# Changing a nanobody against an Alistipes DUF6291 protein

The target is a DUF6291 domain-containing protein from Alistipes, possibly just one domain of it.

Target sequence: MSTPKADAKERNGFTFFRSFRDAVEMTDRDDQLVLYKAIANYALDGVEPDVSALGALGRLCWTAIRPNIKSGIIRYRN

Starting nanobody, numbered sequentially along the chain: QVQLQESGGGLVQPGGSLRLSCIASGRTSSLSIIGWFRQVPGKERTFVSGIIWEDDITYYVNSVKGRFTISRDRAKNTVYLQMNSLKPEDTAVYYCAAGREFFSFDYWGQGTQVTVSS

All structures and binding outcomes here are computed predictions, not measurements.

## Round 1: Ile33Arg and Trp53Leu

Q: The template, meaning the best design so far, is initially the starting nanobody. Its Ile33 (CDR1) rests on target Leu60, while Trp53 (CDR2) has no steady contact. With Ile33Arg and Trp53Leu, would predicted binding be poorer?

A: Yes, poorer. Arg33 only grazes target Ala64, and Leu53 makes no lasting contact. Binder Ile52 loses target Thr63, and Phe102 loses its backbone hydrogen bond to target Ser19. A charge may sit badly beside Leu60, but neither change is tested alone.

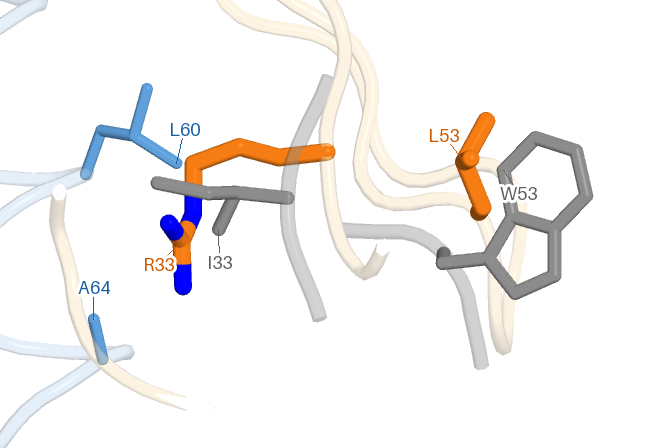
Ile33Arg and Trp53Leu with target Leu60 and Ala64; old side chains are gray, new ones orange and target residues blue. Here and below, any dashes link polar atoms that lie close in one sampled model; the text goes by what most predictions agree on, which may be fewer bonds.

## Round 2: Phe102Ile

Q: Phe102 (CDR3) packs against target Ser19 and Asn68, and makes a backbone hydrogen bond to Ser19. Could you check whether Phe102Ile is predicted to beat the template?

A: It is predicted to bind less well. Ile102 trades those contacts for target Ile65, while binder Phe103 gains target Leu57. A branched aliphatic group may suit this polar spot less than a flat ring does.

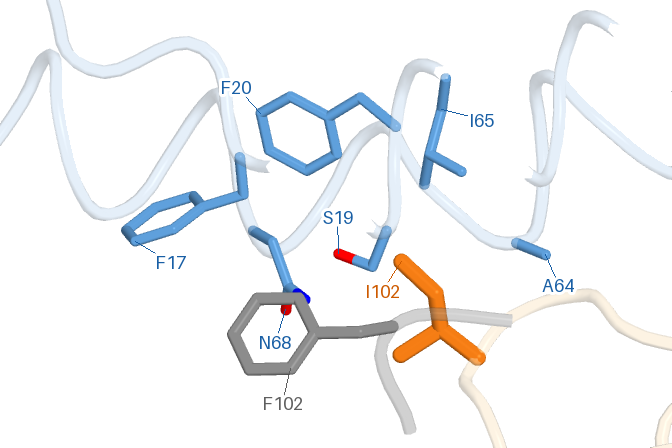
Phe102Ile with target Phe17, Ser19, Phe20, Ala64, Ile65 and Asn68.

## Round 3: Phe102Leu

Q: Phe102Leu replaces the same ring beside target Ser19 and Asn68. Is the prediction better, worse or a tie?

A: Far worse. The variant cannot be placed confidently on the target. Aliphatic side chains again seem a poor match, though the contacts do not explain why leucine fares worse than isoleucine.

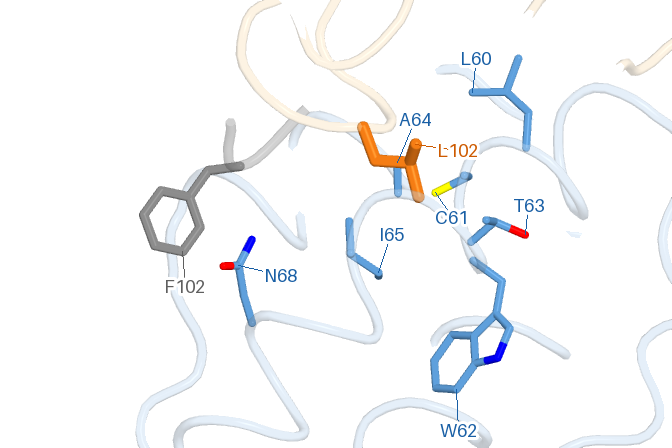
Phe102Leu laid onto the template's pose, with target residues Leu60 through Ile65 and Asn68.

## Round 4: Ser104Leu

Q: Ser104 (CDR3) just brushes target Met26. Suppose Ser104Leu were present: would predicted binding suffer?

A: No, it improves, and this variant becomes the template. Leu104 nestles against target Ala23, Met26, Leu60 and Cys61. It probably fills a nonpolar hollow between helices that serine is too small and polar to occupy well.

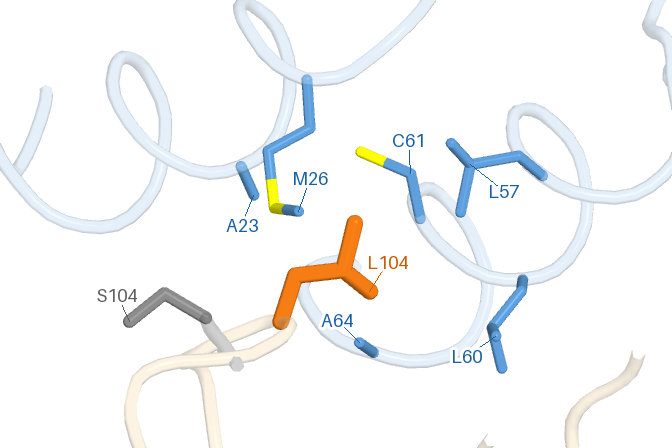
Ser104Leu with target Ala23, Met26, Leu57, Leu60, Cys61 and Ala64.

## Round 5: Phe102Ser

Q: In the new template, Phe102 lies against target Pro67 and Asn68. Is the Phe102Ser version expected to be a better binder?

A: No, they are on par, and the template stays. Ser102 touches target Asn68 and hydrogen-bonds to it, which may offset losing the ring. With Leu104 present, this position does not seem to need bulk.

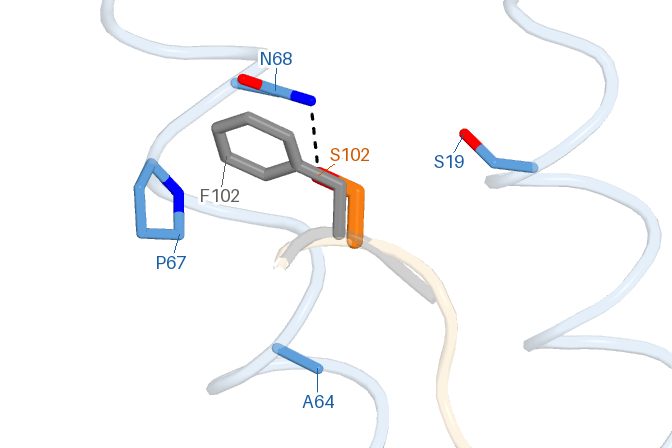
Phe102Ser with target Ser19, Ala64, Pro67 and Asn68.

## Round 6: Tyr59Lys

Q: Tyr59 (CDR2) packs against target Arg59 and Leu60 and hydrogen-bonds to Thr63. Which predicted label fits Tyr59Lys: better, worse or tie?

A: Worse, by a wide margin, with no reliable pose. Lysine gives up the ring and hydroxyl, and probably brings a repelling positive charge next to target Arg59.

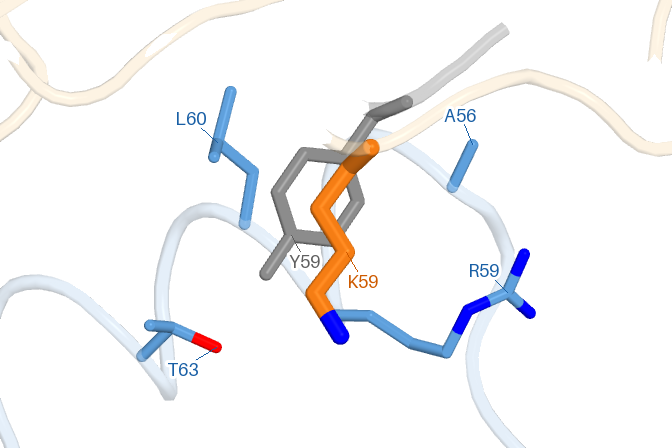
Tyr59Lys with target Ala56, Arg59, Leu60 and Thr63.

## Round 7: Leu104Asp

Q: Leu104 sits among target Ala23, Met26, Leu60 and Cys61. Would Leu104Asp make a poorer binder in the prediction?

A: Yes, a much poorer one, whose placement is uncertain. Burying a carboxylate among nonpolar groups strips away its water without supplying a partner, the likely cost here.

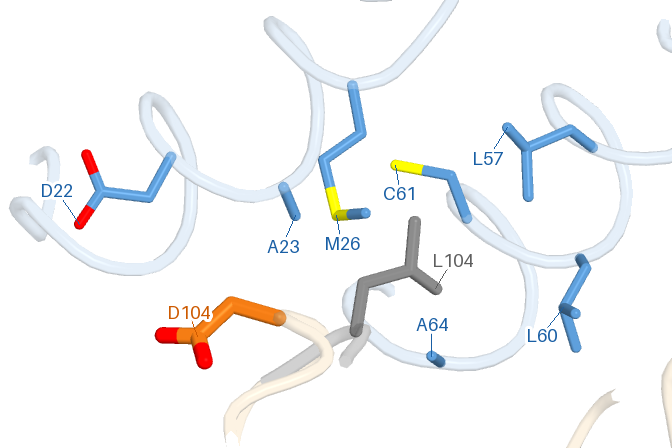
Leu104Asp with target Asp22, Ala23, Met26, Leu57, Leu60, Cys61 and Ala64.

## Round 8: Ser32Tyr and Ile52Ser

Q: Ser32 (CDR1) has no regular target partner, while Ile52 (CDR2) leans on target Leu60 and Thr63. Are Ser32Tyr and Ile52Ser together predicted to improve on the template?

A: No, predicted binding is poorer. Tyr32 reaches target Thr63 and Ala64, but Ser52 holds no steady contact. Uncovering Leu60 may cost more than the new ring gains, although the two effects cannot be separated.

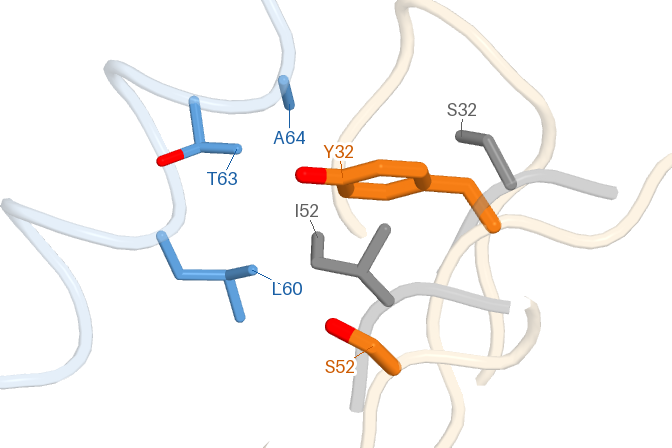
Ser32Tyr and Ile52Ser with target Leu60, Thr63 and Ala64.

## Round 9: Tyr59Asp

Q: Tyr59Asp replaces the tyrosine that meets target Arg59, Leu60 and Thr63. Is the computed outcome better, worse or a tie?

A: A tie, so Tyr59 stays. Asp59 forms a salt bridge with target Arg59 and packs against Ala56 and Leu60. The hydrogen bond to Thr63 goes, as does binder Phe105's contact with Leu60. Charge pairing plausibly balances these losses, consistent with lysine's result.

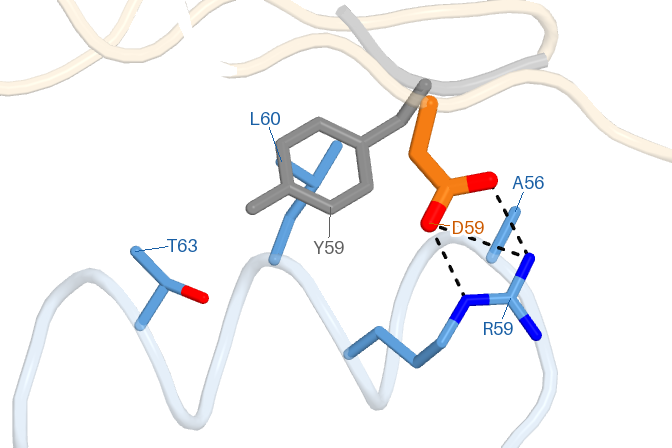
Tyr59Asp with target Ala56, Arg59, Leu60 and Thr63.

## Round 10: Ile33Val and Phe103Asn

Q: Ile33 contacts target Leu60, and Phe103 (CDR3) now rests on target Ser19. With Ile33Val and Phe103Asn, would modelled binding weaken?

A: No, it strengthens, and both changes enter the template. Val33 only skims target Leu60 and Ala64, and Asn103 hardly reaches Ser19. These lighter contacts do not explain the gain. Smaller side chains may ease the fit, but neither change can take the credit alone.

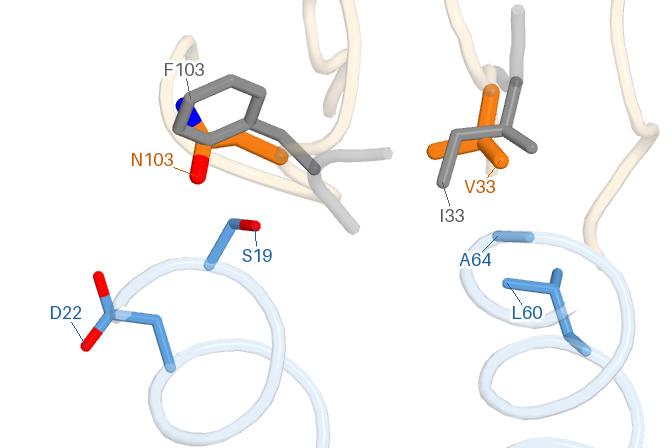
Ile33Val and Phe103Asn with target Ser19, Asp22, Leu60 and Ala64.

## Round 11: Glu101Phe

Q: Glu101 (CDR3) makes no lasting contact with the target. Can you tell whether Glu101Phe is the better predicted binder?

A: The two are level, and Glu101 is kept. Phe101 finds no steady partner either, so the ring presumably has nothing to bury itself against.

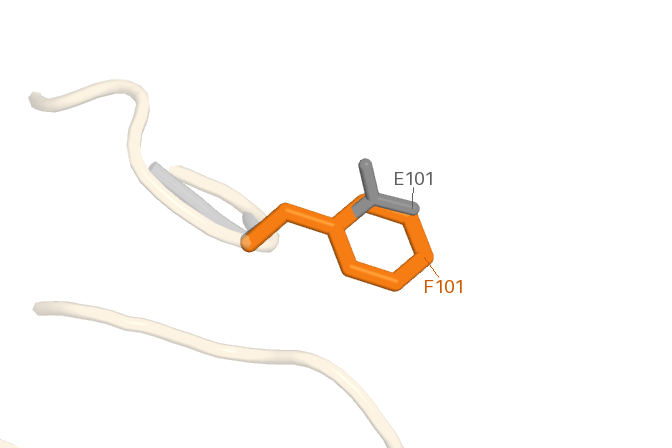
Glu101Phe, with no target residue close enough to draw.

## Round 12: Gly50Arg

Q: Gly50 (CDR2) lightly touches target Leu60. How would you tag the prediction for Gly50Arg: better, worse or tie?

A: Much worse, and no trustworthy pose emerges. Glycine probably leaves room for Leu60, whereas arginine would crowd it and add positive charge near target Arg59.

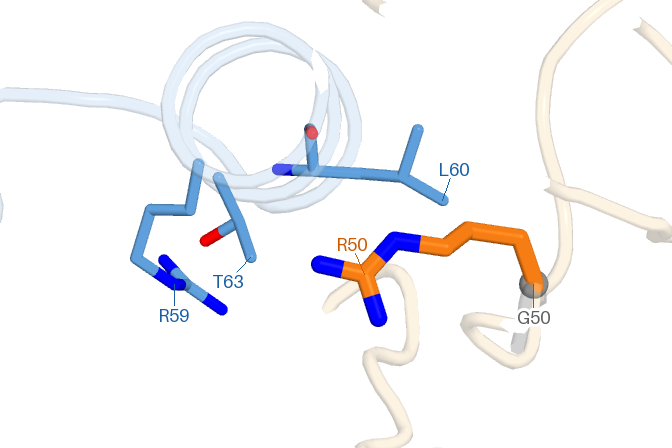
Gly50Arg laid onto the template's pose, with target Arg59, Leu60 and Thr63.

## Round 13: Asp55Gly

Q: Asp55 (CDR2) has no steady hold on the target. Suppose it became Asp55Gly: would predicted binding drop?

A: No, it is about as good as before, and the template stands. Gly55 also stays clear, suggesting that this side chain contributes little to the interface.

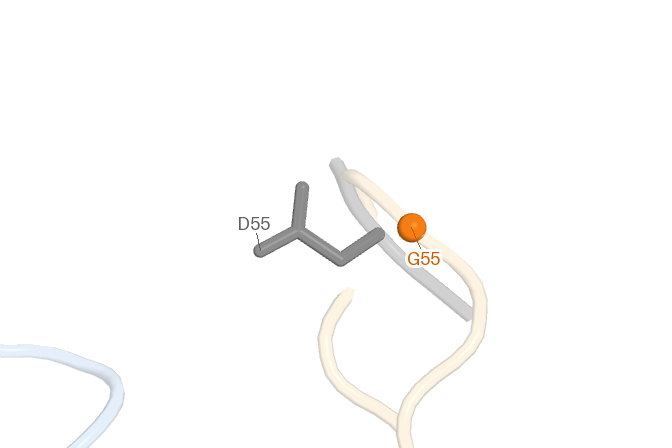
Asp55Gly, with no target residue near enough to show.

## Round 14: Gly50Asn and Tyr59Leu

Q: Gly50 grazes target Leu60, and Tyr59 engages target Arg59, Leu60 and Thr63. Is a version with Gly50Asn and Tyr59Leu expected to outdo the template?

A: No, it is predicted to bind far less well, in a different pose. Asn50 packs against target Leu60 and hydrogen-bonds to its backbone and to Thr63. Leu59 meets target Met26, Leu57, Leu60 and Cys61, much of the patch Leu104 occupies in the template. Crowding at position 50, loss of the tyrosine, or both may drive the shift. New contacts alone do not mean a better design.

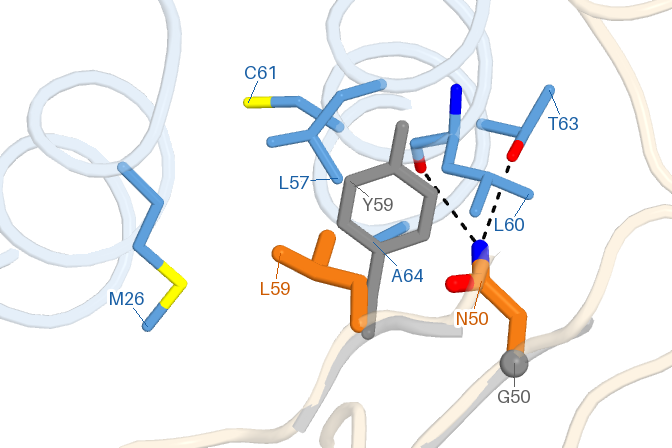
Gly50Asn and Tyr59Leu, with the old binder laid onto the variant's pose beside target Met26, Leu57, Leu60, Cys61, Thr63 and Ala64.

## Round 15: Phe102Asn

Q: Phe102 now packs only against target Asn68. Is Phe102Asn predicted to be better, worse or tied?

A: Tied, so Phe102 remains. Asn102 makes only glancing contact with target Ser19 and Asn68. Like serine, it suggests that this spot accepts small polar groups once Leu104 is present.

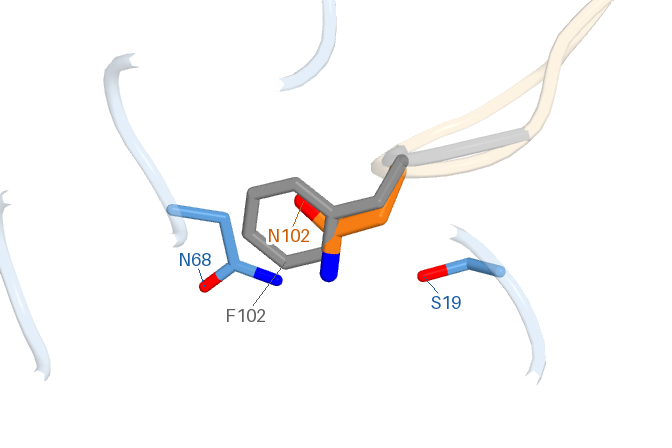
Phe102Asn with target Ser19 and Asn68.

## Round 16: Ser32Asp and Arg100Ser

Q: Neither Ser32 (CDR1) nor Arg100 (CDR3) touches the target consistently. Would Ser32Asp with Arg100Ser lower predicted binding?

A: Yes, it does. Neither new residue makes steady contact, yet binder Ile52 and Leu104 lose target Leu60, and Phe102 loses target Asn68. The effect is probably indirect, through loop shape or overall charge, and cannot be assigned to either change.

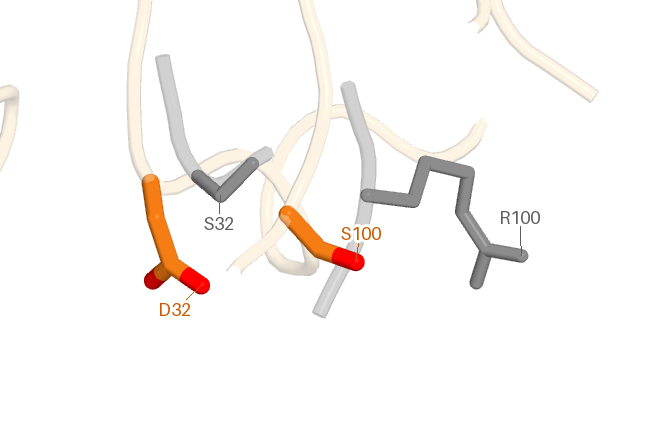
Ser32Asp and Arg100Ser, with no target residue close enough to draw.

## What the target wants from a binder

The best design is the template from round 10, carrying Ile33Val, Phe103Asn and Ser104Leu. It is predicted to bind far better than the starting nanobody, with a confidently modelled interface.

Final sequence: QVQLQESGGGLVQPGGSLRLSCIASGRTSSLSVIGWFRQVPGKERTFVSGIIWEDDITYYVNSVKGRFTISRDRAKNTVYLQMNSLKPEDTAVYYCAAGREFNLFDYWGQGTQVTVSS

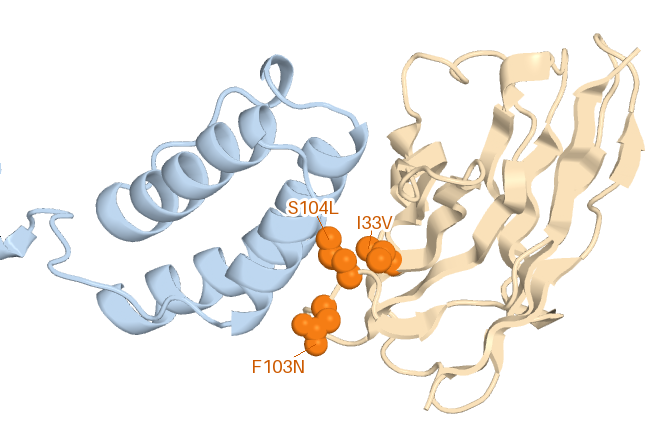
The final complex, with the target pale blue, the binder pale orange and side chains that differ from the start as orange spheres.

The predictions favor nonpolar cover around target Leu60, supplied by binder Phe47, Ile52, Tyr59, Leu104 and Phe105. Leu104, the clearest single gain, also reaches target Ala23 and Cys61, while binder Phe37 and Phe105 cover target Met26.

Binder position 59 does best with tyrosine, which hydrogen-bonds to target Thr63, or aspartate, which pairs with target Arg59. Binder Lys65 remains near that arginine, a possible repulsion left untested. Position 50 appears to need glycine's small size, and Val33 with Asn103 is favored as a pair. With Leu104 present, position 102 accepts phenylalanine, serine or asparagine.

The predictions disfavor aspartate at binder position 104, lysine at 59, bulk at 50 and, at least in the starting design, leucine or isoleucine at 102. Away from the interface, the changes at 55 and 101 are neutral, but the pair at 32 and 100 shows that residues without target contacts can still matter.